Changing a nanobody against tetratricopeptide repeat protein 7B-like

Our target is tetratricopeptide repeat protein 7B-like from Fabaceae, possibly a single domain of it, with this sequence: MAMTGKLFEAQSLNKEAFISYSISLSIEPDYIPSINSTAKLLIKLGMQSLPLARSFLMNALRLEPTNQDAWFNLGLVSKMEGSLQQAADCFQAAYELALSTPVQKFE

We start from this nanobody, numbered sequentially along the chain: EVQLVESGGGLVQPGGSLRLSCAASGGTSKYSLTGWFRQAPGKEREFVAAIFAALDIPAYADSVKGRFTISADNSKNTAYLQMNSLKPEDTAVYYCAKNDIFSPFDWGQGTLVTVSS

Computed backbone of the complex, before any changes:
């Protein structure tokens, strides 16, 4: 079926991308954009990869605690794992970080 | 520190098969990438295959897809590269590499594969 072949191709590309990012991170392990991209791919790969996605996101947040993208994706991981309060806390952190870009001073 | 010992290299005729092994010791990481790279004389080291065993995610270079199969035996902390339908252009020193997801690769010493009549 064409739909089955399409889904396999997409999944195959994500697995190859994961390996490629993993090799890249062996050279530059603290490069946050690659850490985040790897975590996003792991989320796309499904439930069995979520513990690893969480590990990548926690590492990104260790390196940059103000990373909005990492907080948002950690919220997604928590939501998918059924930890709804943790997900809400992560999404709130991402929202508050979005508000911290150039803010109007109170008068 | 992780130590890697490759084995299984040798001389084989075109069309033949070899199975490479990479035994790891010292490391305890749950999440590791294990792979094979090769370097022919006068060429840069190139990617062959890798597996992330915790999620059963293999990947292959285009030049070896359909001929090589990577697998892992977690109980032996060993990765395998089954190389079928070997060609003279597969002649190289094959290096096992393993890392934790946040660490540089550790490399083995290499095992020579020669495909020649």
């Amino acid at each position: 079926m064409a739909m089955t072949g399409k889904l396999f191709e997409a999944q195959s590309l994500n697995k190859e991308a994961f390996i490629s990012y993993s090799i890249s991170l062996s050279i530059e392990p603290d490069y946050i954009p690659s850490i985040n991209s790897t975590a996003k791919l792991l989320i796309k790969l499904g439930m069995q990869s979520l513990p690893l996605a969480r590990s990548f996101l926690m590492n990104a947040l260790r390196l940059e605690p103000t990373n909005q993208d990492a907080w948002f994706n950690l919220g997604l991981v928590s939501k998918m794992e059924g930890s709804l309060q943790q997900a809400a806390d992560c999404f709130q952190a991402a929202y508050e970080l979005a508000l911290s870009t150039p803010v109007q001073k109170f008068e | 520190e992780v130590q890697l010992v490759e084995s299984g290299g040798g001389l084989v005729q075109p069309g033949g098969s070899l199975r490479l092994s990479c035994a790891a010791s010292g490391g305890t990481s749950k999440y590791s990438l294990t792979g094979w790279f090769r370097q022919a004389p006068g060429k840069e080291r190139e990617f062959v295959a890798a597996i992330f065993a915790a999620l059963d995610i293999p990947a292959y270079a285009d030049s070896v897809k359909g001929r090589f199969t990577i697998s892992a035996d977690n109980s032996k902390n060993t990765a395998y590269l089954q190389m079928n339908s070997l060609k003279p252009e597969d002649t190289a020193v094959y290096y096992c590499a393993k890392n934790d997801i946040f660490s540089p690769f550790d490399w083995g010493q290499g095992t020579l594969v020669t495909v020649s009549s």

The structures and the effects on binding are all computed rather than measured, so they may be mistaken.

Our first candidate is F52->W, in the binder's CDR2, and it is a poorer predicted binder than the start. Tryptophan keeps the position aromatic but adds bulk. Neither design can be placed on the target with confidence, so we have no contacts to explain the loss. We keep F52.

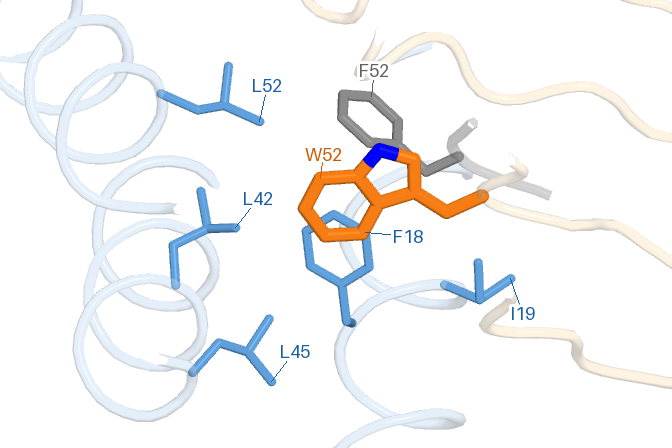
The change F52->W, with the old side chain in gray, the new one in orange, and target residues including F18, I19 and L52 in blue. Dashes in these pictures mark polar contacts in a single prediction; the description keeps to bonds found in a majority of the models.

Next comes Y31->D, in CDR1, which gives a better predicted binder. With tyrosine there was no reliable placement; with aspartate the nanobody settles onto the target, and D31 rests against target L52. A leucine side chain offers nothing to a negative charge, so that contact doesn't really explain the gain. We carry D31 forward in the best design so far.

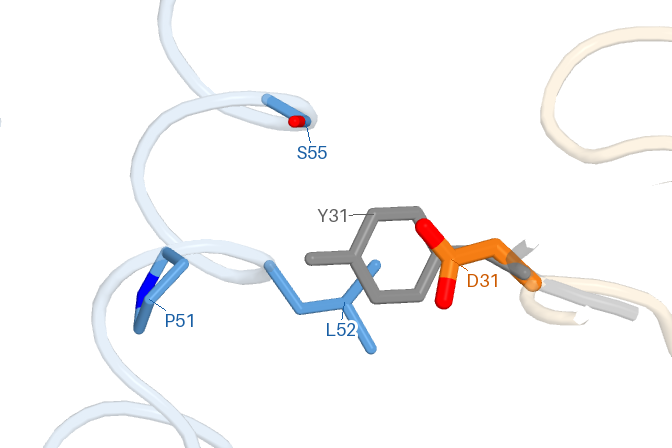
The change Y31->D beside target P51, L52 and S55.

With I57->Q, in CDR2, we get a much poorer predicted binder. The isoleucine lies against K15, F18 and I19 on a target helix, and with glutamine the complex becomes uncertain. A polar amide is probably a poor substitute on a surface made of a ring, a branched hydrocarbon and the stem of a lysine. I57 stays.

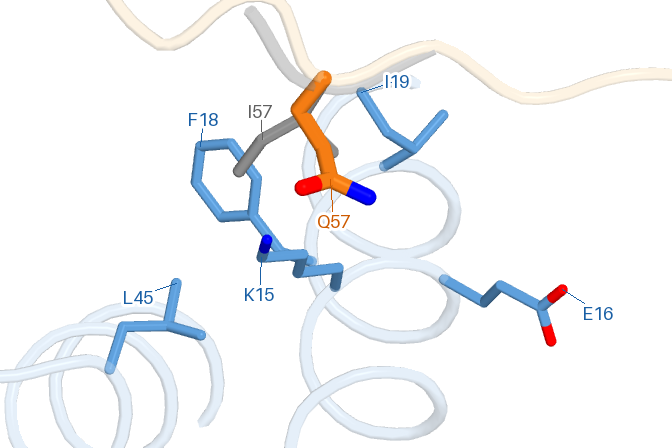
The change I57->Q, laid onto the earlier design's pose, with target K15, F18 and I19.

Now take D31->L, back in CDR1. It is a far poorer predicted binder than the best design so far. You might expect leucine to suit target L52 better than aspartate does, yet the nanobody loses its defined placement. Matching one greasy side chain to another is apparently not enough here, and we keep D31.

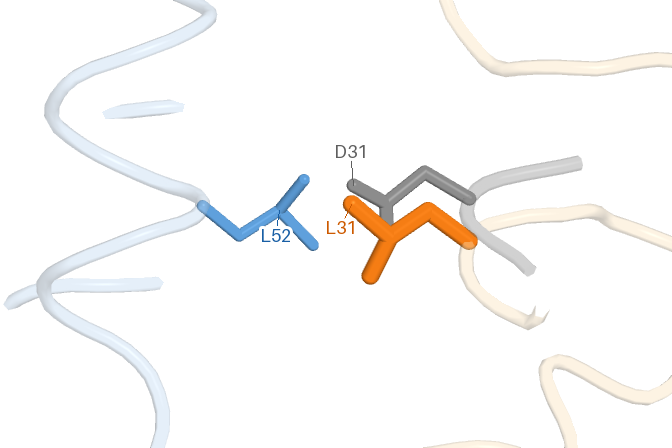
The change D31->L next to target L52.

The candidate D31->S/F102->I alters CDR1 and CDR3 together, and it too is a much poorer predicted binder. Beforehand, D31 meets target L52, while the F102 ring lies against target S55, F56 and N59 along the same helix. Afterward there is no dependable arrangement to inspect. Losing the ring is a plausible cause, but we can't separate it from the serine, and neither change is kept.

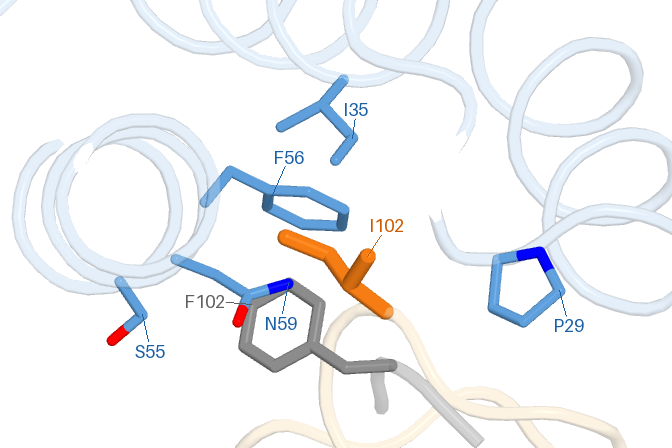
The F102->I change with target residues including S55, F56 and N59.

What about P58->T, in CDR2? This one is a better predicted binder. The proline only grazes target I19, and the threonine makes no lasting contact with the target at all, so direct contacts don't account for the result. Proline restricts the backbone, and replacing it may let neighbors such as binder I57 sit more comfortably. The best design so far now carries D31 and T58.

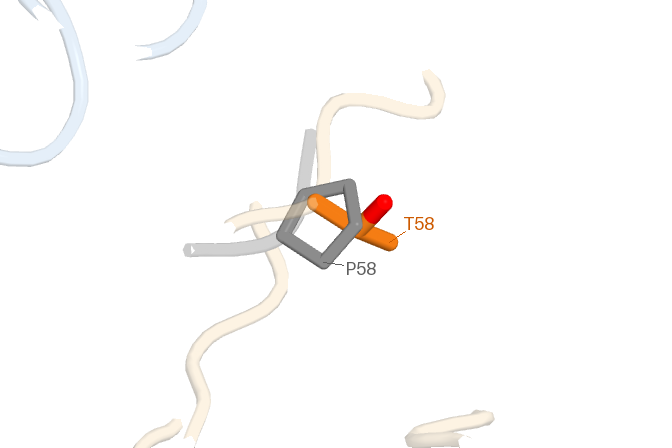
The change P58->T, with no target residue close enough to be drawn.

Pairing a CDR1 change with one in CDR3, L33->F/F105->Y produces a much poorer predicted binder. L33 sits against target S22 and I23, and F105 against target I23 and S26, so they share a short stretch of helix. Both replacements are larger, and together they leave the nanobody without a clear position. Crowding could be responsible, though we can't say from which side. We keep L33 and F105.

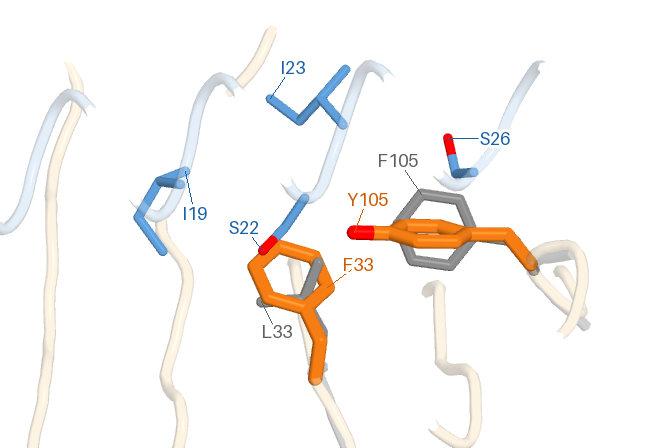
The changes L33->F/F105->Y around target I19, S22, I23 and S26.

The CDR1 change D31->E is neither a better nor a poorer predicted binder, coming out about level. Glutamate keeps the charge and adds a carbon. It only brushes target L52, where aspartate made fuller contact, while elsewhere binder A50 comes against target I19. Either acid seems acceptable, and we stay with D31.

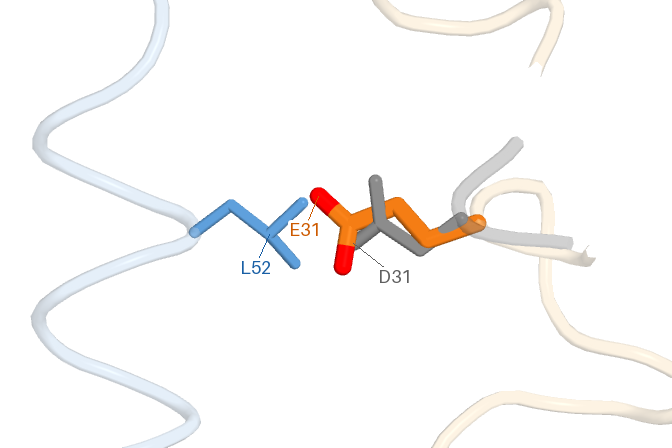
The change D31->E alongside target L52.

Then we have L33->I/S103->G, in CDR1 and CDR3, a far poorer predicted binder. L33 was lying against target S22 and I23, and S103 was just skimming target S26; now the placement is unreliable. Isoleucine reshapes a contacting side chain and glycine can loosen a loop, so either might contribute. Both are set aside.

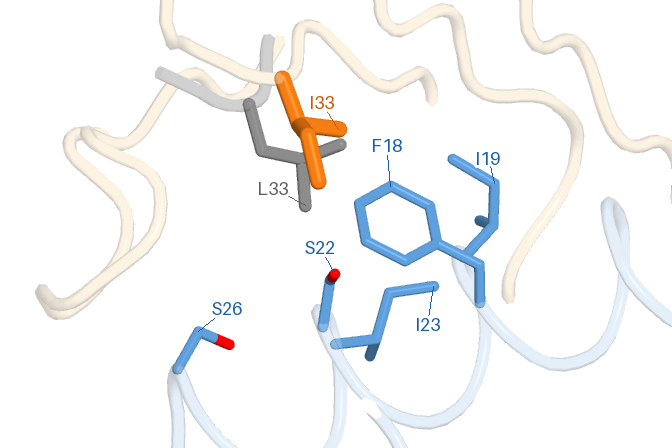
The L33->I change with target residues including S22, I23 and S26.

Here is L33->I by itself, and it is also a much poorer predicted binder than the best design so far. Leucine's fit against target S22 and I23 again gives way to an uncertain complex, so this change does harm without the glycine. The two side chains are equal in size, but isoleucine branches closer to the backbone. That suggests shape matters here beyond simple hydrophobicity. L33 remains.

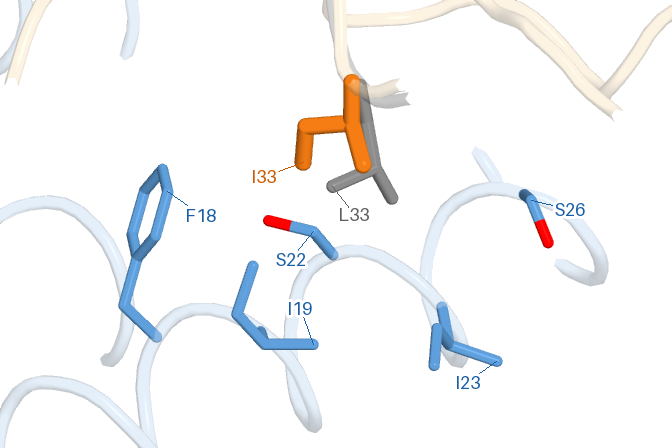
The single change L33->I near target I19, S22 and I23.

Moving to CDR3, F102->V yields a much poorer predicted binder, and this time we can follow the contacts. Phenylalanine spans target S55, F56 and N59, whereas valine reaches only F56. Elsewhere, binder D31 leaves target L52, binder L33 leaves target I23, and binder N99 loses its hydrogen bond to target S26. New contacts from binder A50 to target I19 and binder I101 to target F18 don't make up for it. The broad ring seems to help hold the whole interface in register, and we keep it.

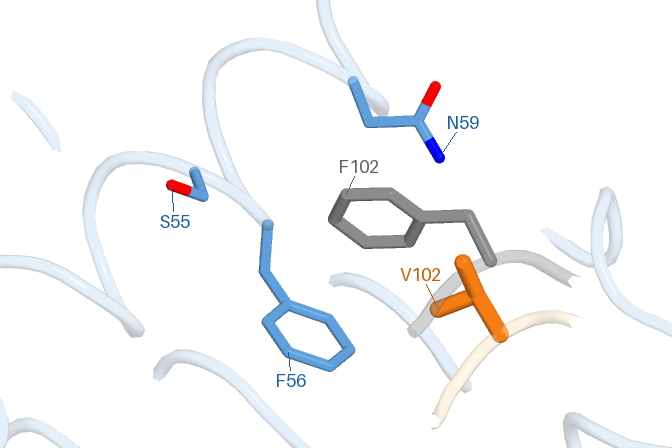
The change F102->V facing target S55, F56 and N59.

Our next candidate, D31->Y/P104->R in CDR1 and CDR3, is a better predicted binder. Position 31 returns to its original tyrosine, which lies against target L52 as the aspartate did. At 104, proline was touching P29 in a target loop. Arginine keeps that contact and adds a hydrogen bond to the backbone of target I27, although binder I101 loses touch with target F56.

Arginine is long and a good hydrogen bond donor, which suits the exposed carbonyls at the end of a helix. That is an appealing explanation, but the changes arrive together, so we can't credit arginine alone. The best design so far now has Y31, T58 and R104.

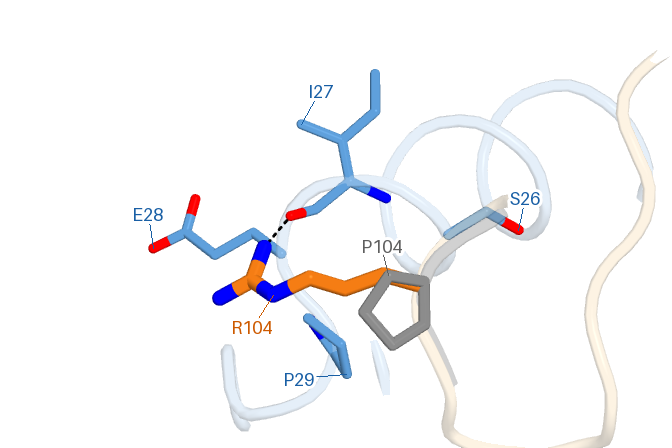
The P104->R change beside target S26, I27, E28 and P29.

On that background, the CDR2 pair F52->W/I57->K makes a much poorer predicted binder. Binder F52 bridges target F18 and L52, and I57 covers target K15, F18 and I19. With both replaced, no convincing complex emerges. Tryptophan may be too bulky, and lysine would bring a positive charge onto a largely nonpolar patch beside target K15. We can't divide the blame, and we take neither.

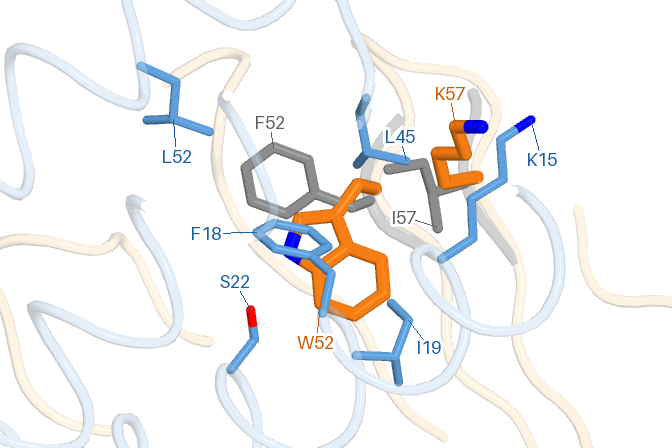
The changes F52->W/I57->K, laid onto the earlier design's pose, with target K15, F18, I19 and L52.

Consider F102->A, in CDR3. The result is a far poorer predicted binder. Alanine still touches target F56, but the ring's contacts with target S55 and N59 are gone. Valine showed the same pattern, which strengthens the inference that a small nonpolar group can't cover enough of this helix. F102 stays.

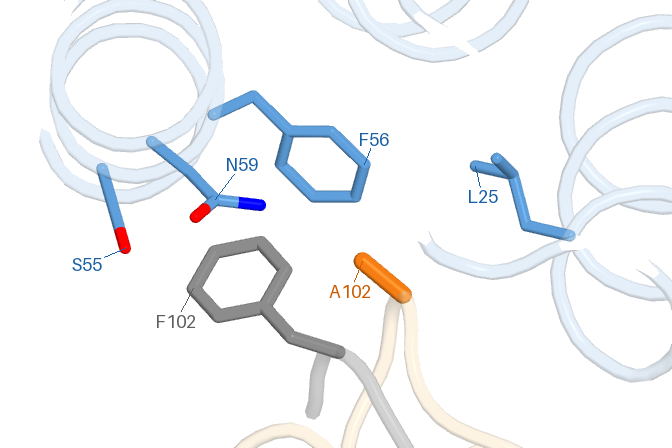
The change F102->A with target L25, S55, F56 and N59.

With Y31->V/I57->T, in CDR1 and CDR2, we again have a much poorer predicted binder. The contacts of Y31 with target L52, and of I57 with target K15, F18 and I19, give way to an unresolved placement. Threonine branches like isoleucine but is smaller and more polar, so the loss fits what we saw with glutamine. The valine could matter too, and both changes are dropped.

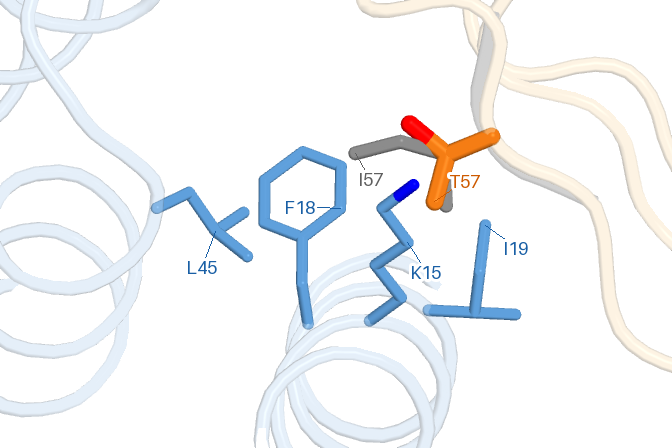
The I57->T change, laid onto the earlier design's pose, near target K15, F18 and I19.

Combining CDR1 and CDR3 changes in L33->I/R104->F gives a far poorer predicted binder. L33 had been against target S22 and I23, with R104 reaching target I27 and P29, and the new design can't be positioned reliably. A phenylalanine side chain cannot supply arginine's hydrogen bond. Still, L33->I was already damaging alone, so we learn little about position 104, and we keep L33 and R104.

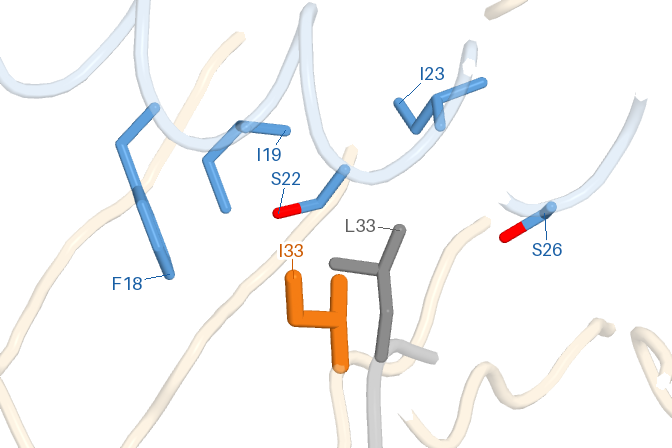
The L33->I change among target F18, I19, S22, I23 and S26.

Now look at L55->H, in CDR2, which is a much poorer predicted binder. Leucine simply rests on target S49. Histidine touches target Q48, S49 and L52, and also forms a hydrogen bond to the Q48 backbone. The contacts look richer, so they don't explain the outcome. Perhaps taking a polar ring out of water costs more than the new bond returns. We retain L55.

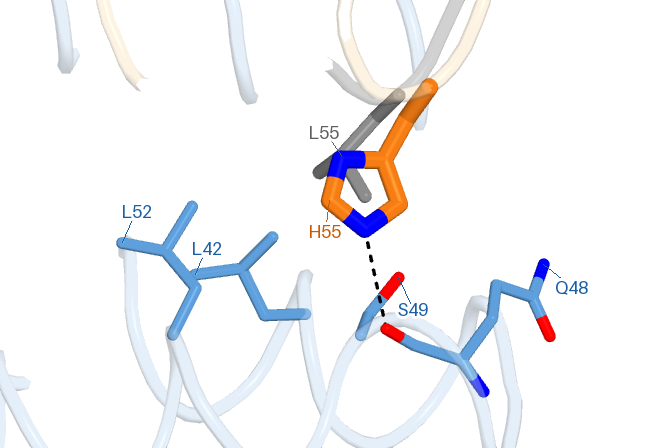
The change L55->H beside target Q48, S49 and L52.

In CDR3, F105->L leaves us with a poorer predicted binder. The phenylalanine lies against target I23 and S26, and its backbone makes a hydrogen bond with the S26 backbone. Leucine keeps only the packing against S26, and binder N99 also loses its hydrogen bond to that serine. Binder I101 picks up target L52 and F56, without making good the loss. The ring probably helps position the loop for hydrogen bonding, and F105 stays.

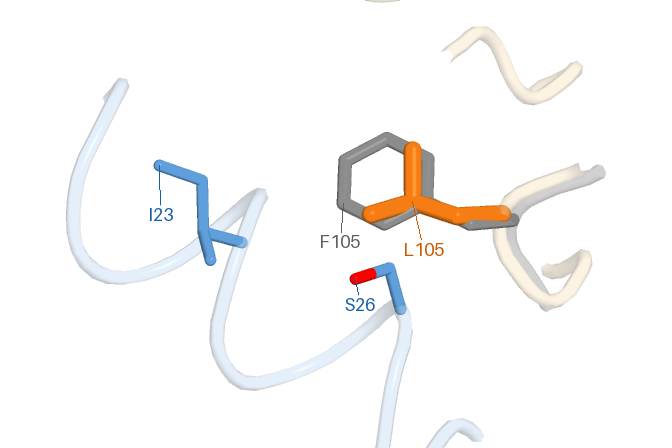
The change F105->L with target I23 and S26.

Returning to CDR2, F52->L is a much poorer predicted binder. Where phenylalanine touches both F18 and L52 on the target, leucine reaches only F18. Binder L33 also leaves target I23, and the backbone hydrogen bond between binder F105 and target S26 disappears. Binder F37 gains target I23 and binder I101 gains target L52, which suggests that the nanobody shifts when the bridge is broken. We keep F52.

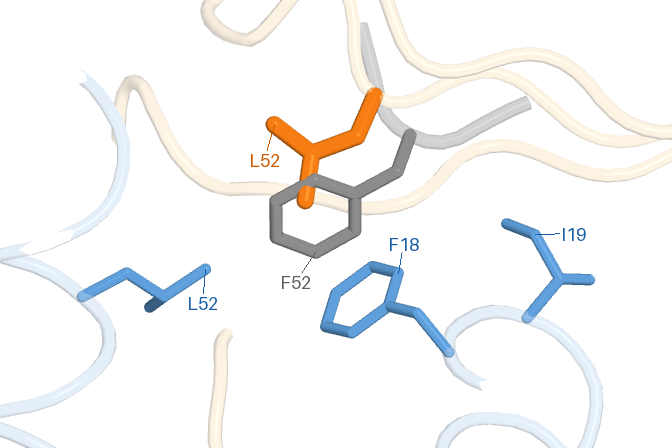
The change F52->L with target F18, I19 and L52.

So the best design overall is the one reached with D31->Y/P104->R. Because position 31 has come back to tyrosine, it differs from the start only by P58->T/P104->R. It is a far better predicted binder than the start, although confidence in its modelled interface is only moderate.

Here is its sequence: EVQLVESGGGLVQPGGSLRLSCAASGGTSKYSLTGWFRQAPGKEREFVAAIFAALDITAYADSVKGRFTISADNSKNTAYLQMNSLKPEDTAVYYCAKNDIFSRFDWGQGTLVTVSS

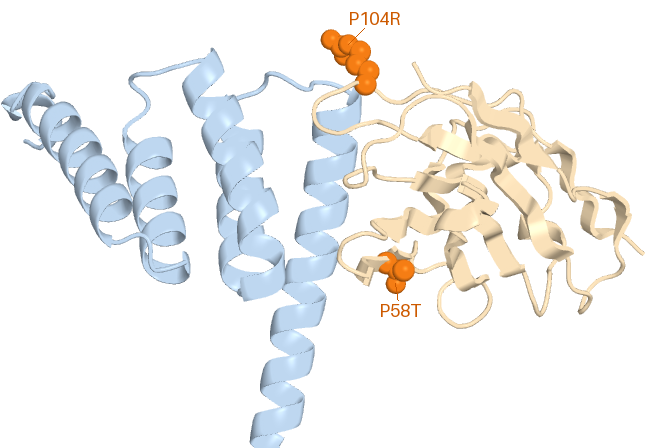
The whole final complex, with the target in pale blue, the binder in pale orange, and the changed side chains T58 and R104 as orange spheres.

What, then, does this target want from a binder? The predictions favor closely fitted nonpolar side chains across its helices. They favor phenylalanine at binder 52 to bridge target F18 and L52, at 102 to cover target S55, F56 and N59, and at 105 to meet target I23 and S26. They also favor leucine at 33 against target S22 and I23, leucine at 55 against target S49, and isoleucine at 57 over target K15, F18 and I19.

Around that core are polar contacts: binder N99 and the F105 backbone bond to target S26, and R104 bonds to the backbone of target I27. In the model, the binder's framework adds a salt bridge from K65 to target E16 and sets F47 against target I23, though no candidate tests either. Threonine is preferred to proline at binder 58, while 31 seems to depend on context, accepting an acid in one background and tyrosine in another.

The predictions argue against shrinking those phenylalanines, enlarging binder 52 to tryptophan, moving the branch at 33, making 57 polar, or putting leucine at 31 or histidine at 55. They favor keeping the shape of the core and looking for gains at its edges.